# Side-chain swaps in a minibinder against a DUF4262 domain-containing protein

The binder covers a strand of its target, a DUF4262 domain-containing protein, along with neighboring helices, loops and both chain ends. This surface mixes backbone hydrogen-bonding groups with aromatic and charged side chains.

Target sequence: MLSPQEEAWLDQEDAHTAEIIRQHGVYIQSVGGDPSTKEAPFAYTVGLFGTHHPELAIVGLSTGNAGAVLNDVAARVRAGEVLVAGMVLGFGTDWPHRVLVEDVPNPGEIAFAANRYYQRPNEASVPLLQLTYDDRDGRFPTDDGYSNPDWVQPRPGDWRG

The 63-residue starting binder: MARIRVYIYEYGDKVYYSYALISEDGRELLQTPEIPADDPNFPEKFRKALEKLLKEARERYGL

In silico complex, binder last:
């Protein structure tokens, strides 16, 4: 049972989320990492499910970079682009990386704020896509010669919120 | 094992932090209120928020 104080600040968080979605089309939940335990930072969207599209997540980028990438890609989705696994997205001169769109097999273990917002239990989670960025040489984790350690950007299914 | 996450909120130019307690099976059990990063007493308030979360974890969930 939640205390009255806990109920009050959860209600405030929900109200902020709804307002952000109204004003900007998507809310971004960011979660800090911990290098000492090899836990990568991550972030994900809340608001795309209501427009008939999976939410988006990115793991392994700083909060600022993750937010910028998620906002950019979410804006493309809101403008009508439909993302499917296997697509590769570029960012022109704004960011030197590309991202690979991948299915997330365990969205209910990650997208807690989205599932709370849409009143979904973890077992019937909103769908989630991972935006997997390339390394300095343009390689994705699935390519030979990928240079980053596994924990820096874990594979879909190998990490949770 | 239950775990603690740091949630980061950005509203305009302002940044806020909270702690969340996540159960082993992936349920959010507790969250602290948001604490402004620019609060002049942020380090103390953030530390006290964690202490309160850990106390509630023990009392309500035996963790």
């Amino acid at each position: 049972m939640l205390s009255p104080q806990e109920e009050a600040w959860l209600d405030q968080e929900d109200a902020h989320t709804a307002e952000i979605i109204r004003q900007h089309g998507v809310y971004i939940q960011s979660v800090g990492g911990d290098p000492s335990t090899k836990e990568a930072p991550f972030a994900y969207t809340v608001g795309l499910f209501g427009t008939h599209h999976p939410e988006l997540a990115i793991v392994g980028l700083s909060t600022g970079n993750a937010g910028a990438v998620l906002n950019d890609v979410a804006a493309r989705v809101r403008a009508g682009e439909v993302l499917v696994a296997g697509m590769v997205l570029g960012f022109g001169t704004d960011w030197p990386h590309r991202v690979l769109v991948e299915d997330v097999p365990n969205p209910g273990e990650i997208a807690f704020a989205a599932n709370r917002y849409y009143q979904r239990p973890n077992e019937a989670s909103v769908p989630l896509l991972q935006l997997t960025y390339d390394d300095r040489d343009g390689r994705f984790p699935t390519d030979d010669g990928y240079s980053n350690p596994d924990w820096v950007q874990p594979r879909p299914g190998d990490w949770r919120g | 094992m239950a775990r603690i996450r740091v949630y980061i909120y950005e509203y305009g130019d302002k940044v806020y932090y909270s702690y969340a307690l996540i159960s082993e099976d992936g349920r959010e059990l507790l969250q602290t209120p948001e604490i402004p990063a620019d609060d002049p007493n942020f380090p103390e308030k953030f530390r006290k928020a964690l202490e309160k979360l850990l106390k509630e974890a023990r009392e309500r969930y035996g963790l």

All structures here are computer models, and every effect on binding is predicted from them rather than measured. Each mutant is made from and compared with the reference, the best design so far, which begins as the starting binder. Swapped positions always belong to the binder.

## The first and third strands

The first mutant swaps Y to V at position 11, where the tyrosine rests against target H16 and I20. For binding to the target, the swap is predicted to be harmful. Valine keeps H16 but loses I20, probably because it is too short to span both. Binder Y9 picks up packing on target Y27 and Q29, apparently without making up the loss.

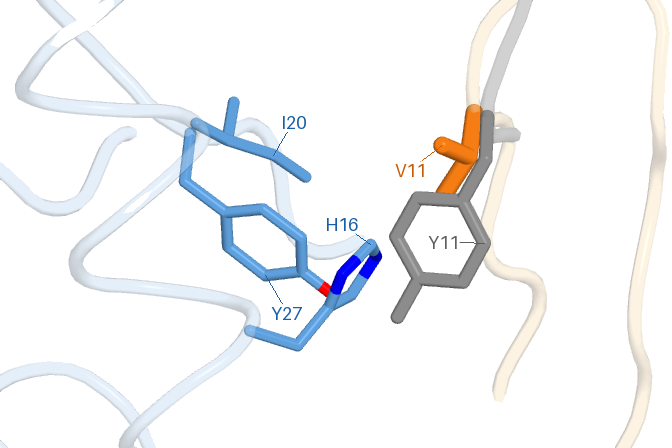
Y to V at position 11 beside target H16, I20 and Y27, with the old side chain gray, the new one orange and target residues blue. Dashes in these pictures mark polar contacts in a single prediction; the text follows the consensus of the predictions, so the two can differ.

The next combines L to I at position 30 with T to Y at position 32, where the original residues graze target E6 and W9, respectively. With these swaps, the binder's modelled hold loosens greatly. No reliable bound arrangement emerges, and such light contacts do not explain why.

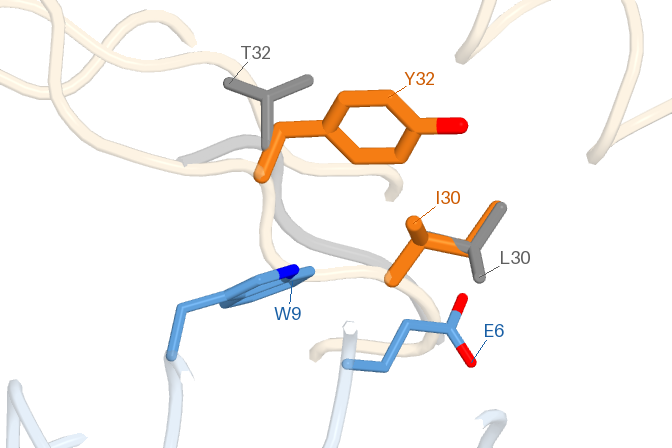
L to I at position 30 and T to Y at position 32, overlaid on the reference pose near target E6 and W9.

## Around the target's loops and chain ends

Binder R27 only brushes target N122. The mutant with R to Y at position 27 shows essentially unchanged predicted binding. Tyrosine lies against target N122 and hydrogen-bonds to E123, so added contacts need not mean a better design. The swap is not kept.

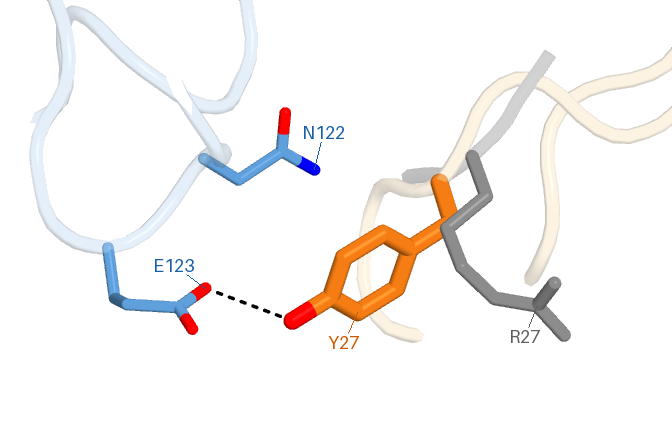
R to Y at position 27, with target N122 and E123.

V to M at position 6 alters a residue whose backbone hydrogen-bonds to that of target G32. This mutant is expected to bind on par with the reference. The bond persists, likely because it does not involve the side chain, and the reference keeps valine.

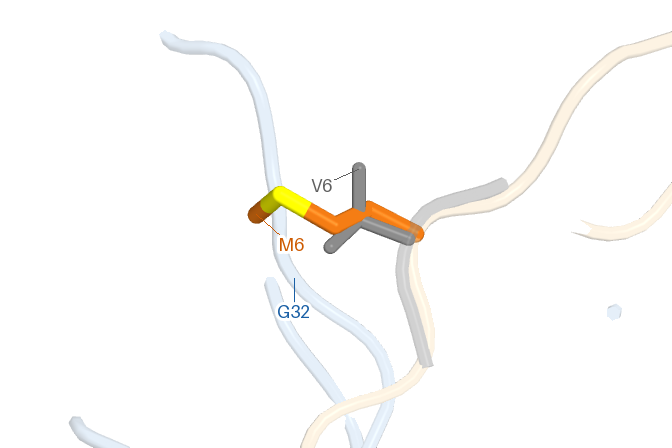
V to M at position 6, with target G32.

R to E at position 5 replaces an arginine that touches target V31, forms a salt bridge with E39 and hydrogen-bonds to the backbone of R160 and G161. The swap is predicted to be very harmful to binding. The binder cannot be placed with confidence, plausibly because glutamate brings a negative charge toward target E39 and cannot donate those hydrogen bonds.

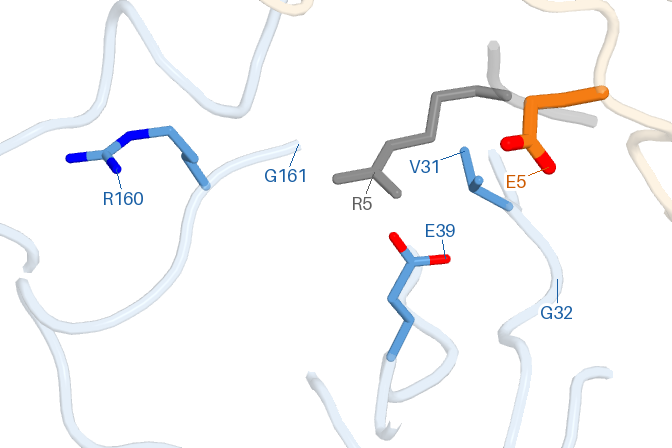
R to E at position 5, with target V31, E39, R160 and G161.

Another mutant pairs R to S at position 27, beside target N122, with R to N at position 60, where the helix arginine bonds to the backbone of target M1 and forms a salt bridge with E6. With both swaps, the computed hold loosens. Serine still skims N122, while asparagine loses both bonds and binder K52 takes up target E6. Position 60 is the likelier cause, though neither swap is tested alone.

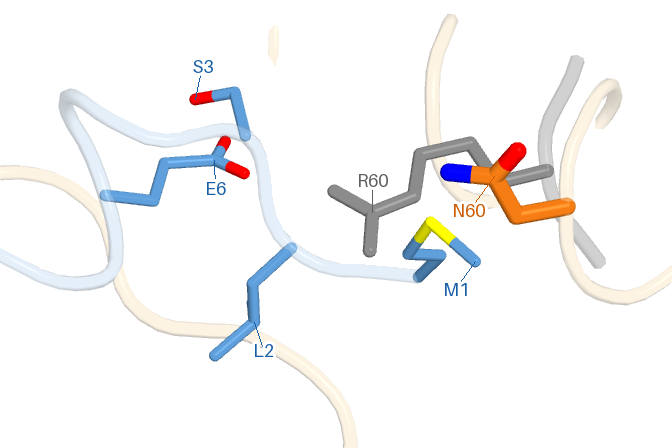
R to N at position 60, with target M1, L2, S3 and E6.

## The strands and the connecting loop

Y to V at position 7 comes together with Q to R at position 31. The tyrosine lies across target Q29 and V31, and the glutamine against target W9. This mutant shows far poorer predicted binding. Its placement is uncertain, and either the lost ring or the added charge could be responsible.

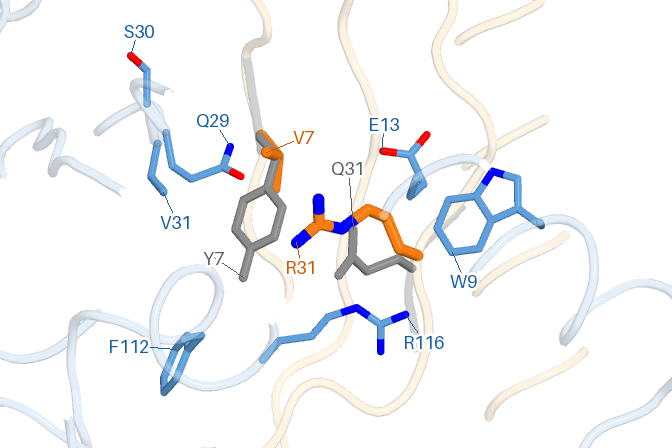
Y to V at position 7 and Q to R at position 31, with target W9, E13, Q29 and V31.

R to L at position 27 again replaces the arginine that brushes target N122. This mutant is expected to bind far more weakly than the reference. The model finds no convincing complex, which the contacts do not explain, especially as tyrosine is tolerated here.

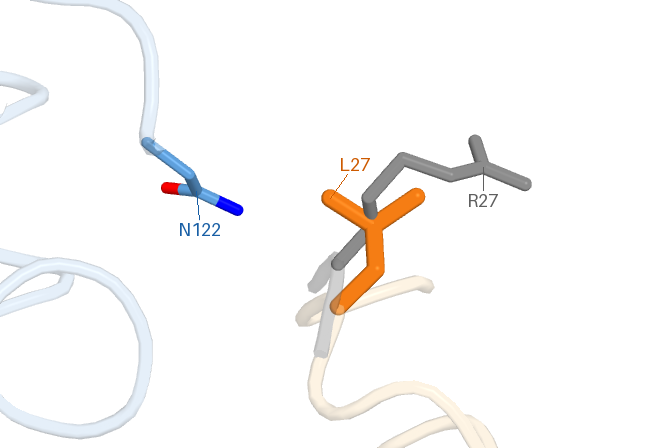
R to L at position 27, with target N122.

E to G at position 28 removes a side chain that leans on target F112 and forms a salt bridge with R116. For binding, the swap is computed to be harmful. Glycine makes no lasting contact, and the links from binder G26 to target N122 and binder R60 to target E6 disappear, although binder D25 now bonds to N122. A more flexible loop may compound the loss of the side chain.

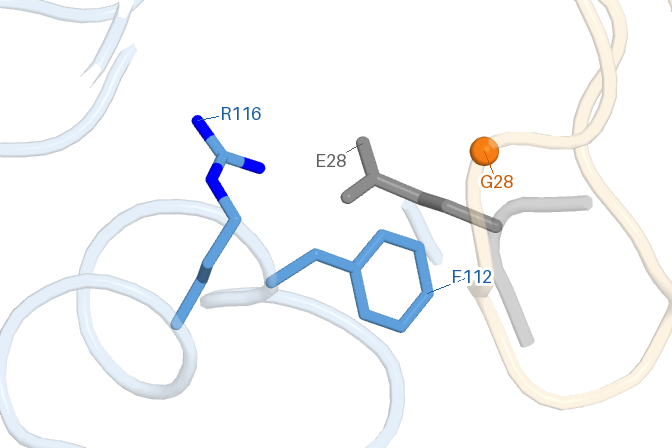
E to G at position 28, with target F112 and R116.

## Along the first strand

Y to T at position 7 takes the ring off target Q29 and V31, this time as a single swap. The binder's predicted hold loosens sharply. No dependable pose remains, suggesting that a short, branched side chain cannot cover the surface that tyrosine does.

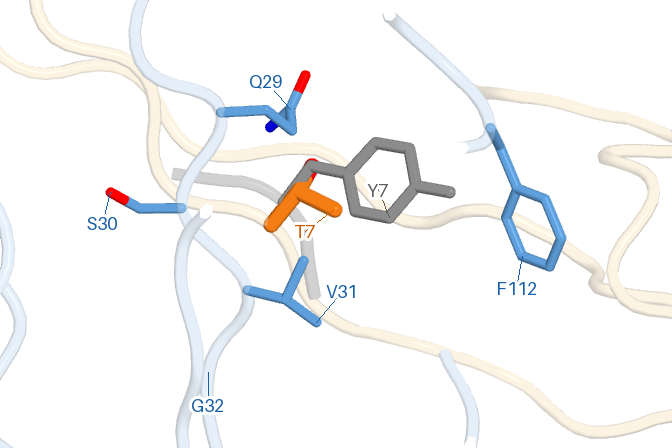
Y to T at position 7, overlaid on the reference pose near target Q29, S30 and V31.

The next mutant joins R to Y at position 5 with Y to H at position 9. The arginine engages target V31, E39, R160 and G161, while the tyrosine touches and hydrogen-bonds to target E13. The pair shows much poorer modelled binding. The complex is poorly defined; losing R5 would fit the glutamate result at that position, but histidine's share is unknown.

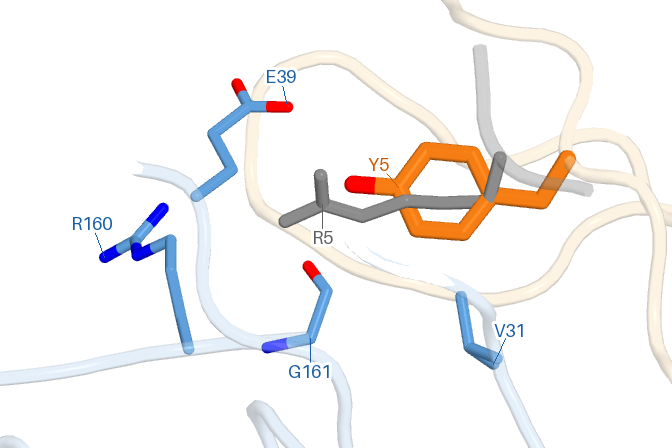
R to Y at position 5, with target V31, E39, R160 and G161.

I to Q at position 8 changes a residue that pairs backbones with target S30 and nestles against S30 and T63. This mutant is expected to bind much more weakly than the reference. It has no trustworthy placement, perhaps because glutamine is more polar and less inclined to form a strand than isoleucine.

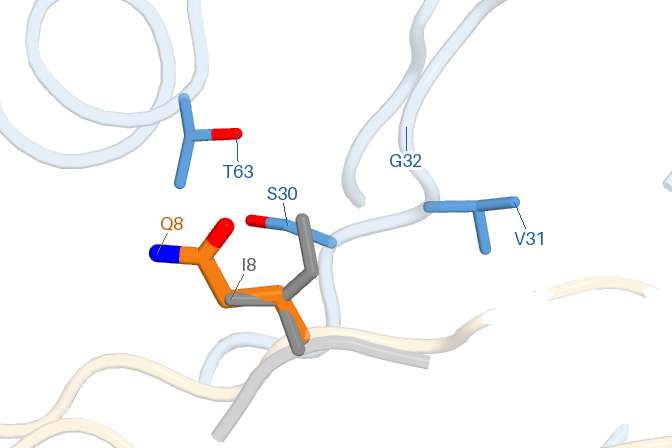
I to Q at position 8, with target S30, V31, G32 and T63.

R to A at position 3 trims an arginine that lies against target R160, despite their like charges, and hydrogen-bonds to the backbone of G161. For predicted binding, the swap is severely harmful. The binder's position becomes uncertain, so the arginine's packing and hydrogen bond probably outweigh the repulsion.

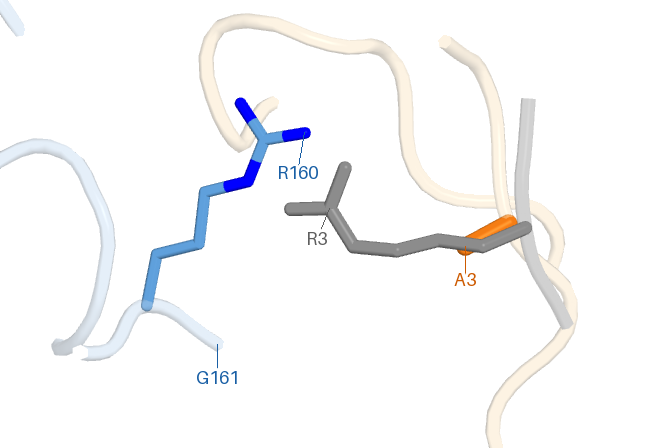
R to A at position 3, overlaid on the reference pose near target R160 and G161.

## Between the target's first helix and its strand

Y to T at position 7 now accompanies Q to W at position 31, replacing the residues that meet target Q29 and V31, and target W9, respectively. With both, the modelled hold loosens greatly. There is again no clear pose. Threonine alone does similar damage, so tryptophan evidently fails to rescue it, and its own effect stays hidden.

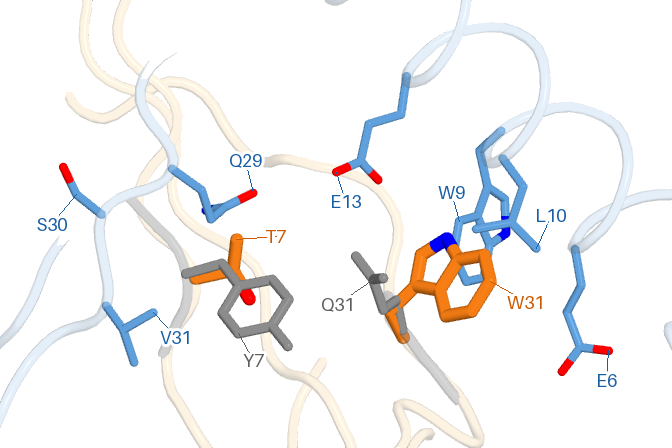
Y to T at position 7 and Q to W at position 31, overlaid on the reference pose near target W9, L10, Q29 and V31.

Y to N at position 9 replaces the ring that touches and hydrogen-bonds to target E13. The mutant shows better predicted binding and becomes the reference. Asparagine hydrogen-bonds to target Y27 and Q29 and sits against Y27, while binder I8 loses its packing on target S30. A short amide seems well sized for the polar groups on the target strand.

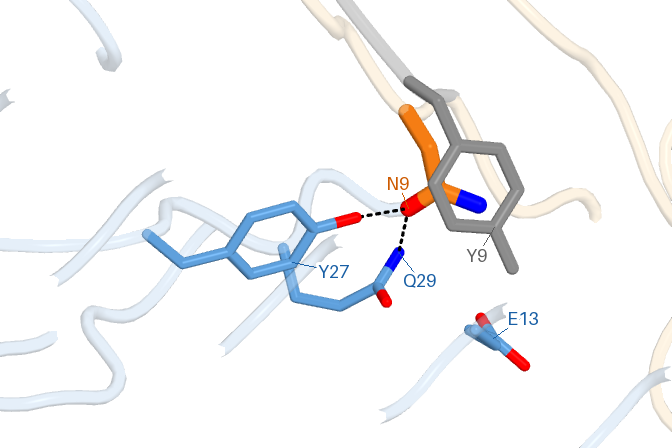
Y to N at position 9, with target E13, Y27 and Q29.

In this reference, binder Q31 contacts target W9 and hydrogen-bonds to E13. The mutant with Q to I at position 31 is predicted to bind more strongly than the reference, and it is carried forward. Isoleucine settles against target L10, and binder I8 regains its packing on target S30. The nonpolar match with leucine is probably worth more than the lost hydrogen bond.

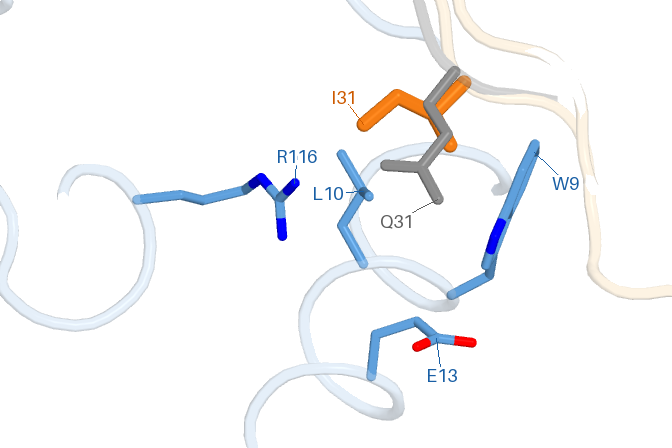
Q to I at position 31, with target W9, L10, E13 and R116.

## The strand pairing and the loop near target R160

E to I at position 10 is combined with G to H at position 26. The glutamate hardly reaches target I20, and the glycine backbone hydrogen-bonds to target N122. For binding, the pair is predicted to be beneficial, and both swaps enter the reference.

Isoleucine packs against target I28 and pairs backbones with it, while histidine rests on target E109 and R160. Binder I31 also reaches target R116. In exchange, binder R5 leaves target V31, and binder V6 and N9 lose their hydrogen bonds to target G32 and Y27, respectively. Shifted strand pairing and new loop packing may both help, but their contributions cannot be separated.

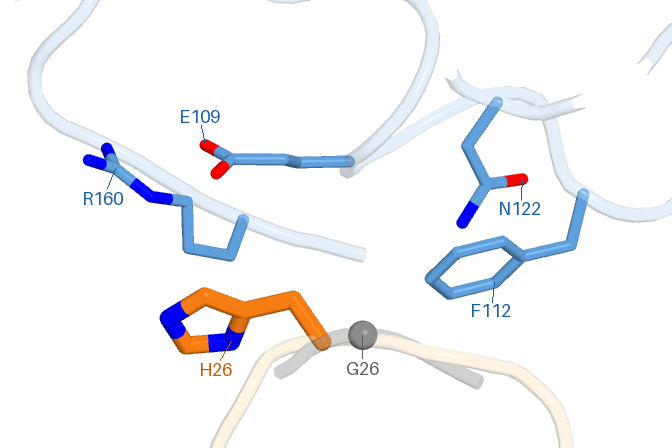
G to H at position 26, with target E109, F112, N122 and R160.

H to T at position 26 then removes the ring lying on target E109 and R160. With this swap, the computed hold loosens. Threonine touches target E109 and F112 and hydrogen-bonds to R160, and binder R5 and V6 recover their contacts with target V31 and G32. However, binder I10 leaves target I28 and binder N9 stops packing on target Y27, so the cost may arise away from the swap.

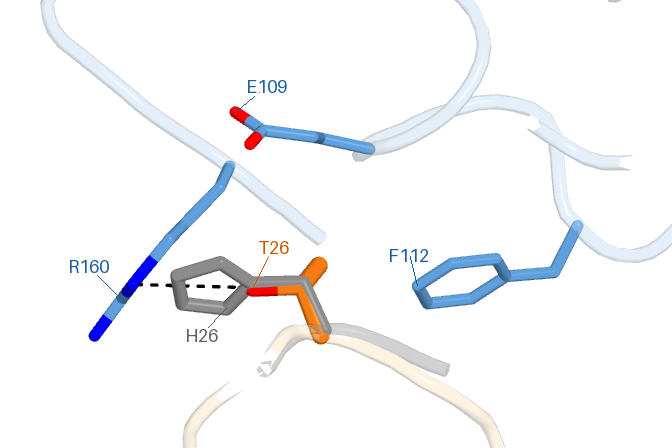
H to T at position 26, with target E109, F112 and R160.

I to Y at position 8 enlarges a residue that meets target S30 through both packing and a backbone bond. This mutant is expected to bind more weakly than the reference. Tyrosine keeps the bond and spreads over target S30, V31 and G32, and earlier contacts of binder R5, V6 and N9 return. Yet binder I10 again parts from target I28, perhaps because the bulky ring shifts the strand.

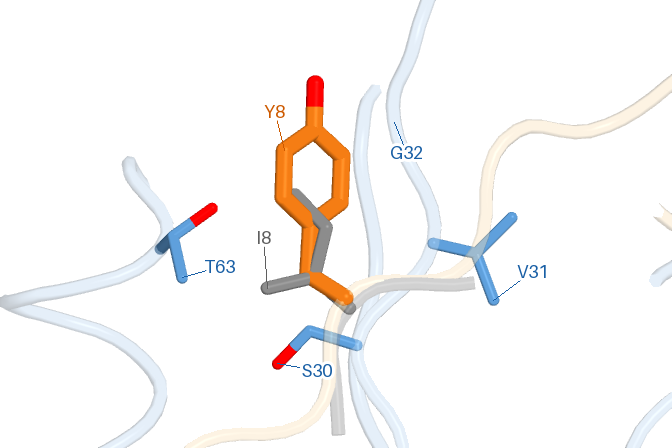
I to Y at position 8, with target S30, V31, G32 and T63.

## The whole interface

The best design overall carries Y to N at position 9, E to I at position 10, G to H at position 26 and Q to I at position 31. Its predicted binding is far better than that of the starting binder, and its interface is modelled with confidence.

Its sequence: MARIRVYINIYGDKVYYSYALISEDHRELLITPEIPADDPNFPEKFRKALEKLLKEARERYGL

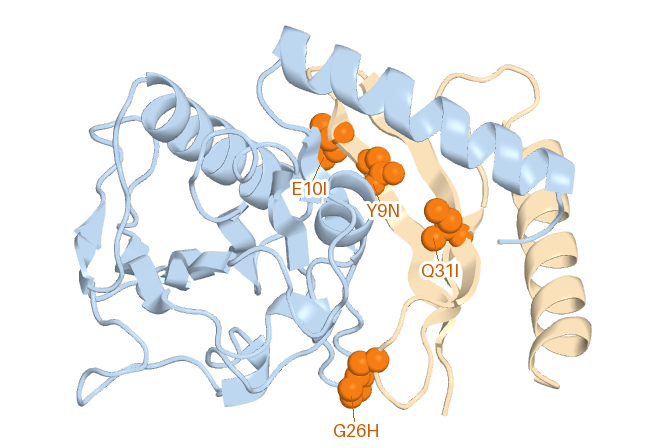
The final complex, with the target pale blue, the binder pale orange and side chains that differ from the start as orange spheres.

The predictions favor a binder strand that pairs with target I28 and S30, carrying an aromatic ring at position 7, isoleucine at 8, a short amide at 9 and a large ring at 11. Isoleucine at 10 and histidine at 26 are favored together. Around this strand, the models prefer arginines at 3 and 5 for the target's C-terminus and E39, glutamate at 28 for target F112 and R116, a nonpolar side chain at 31 for target L10, and probably arginine at 60 for target M1.

They disfavor shrinking positions 3, 7, 11 or 28, reversing the charge at 5, placing glutamine or tyrosine at 8, and placing leucine at 27. They also suggest avoiding extra local contacts that come at the expense of the pairing with target I28.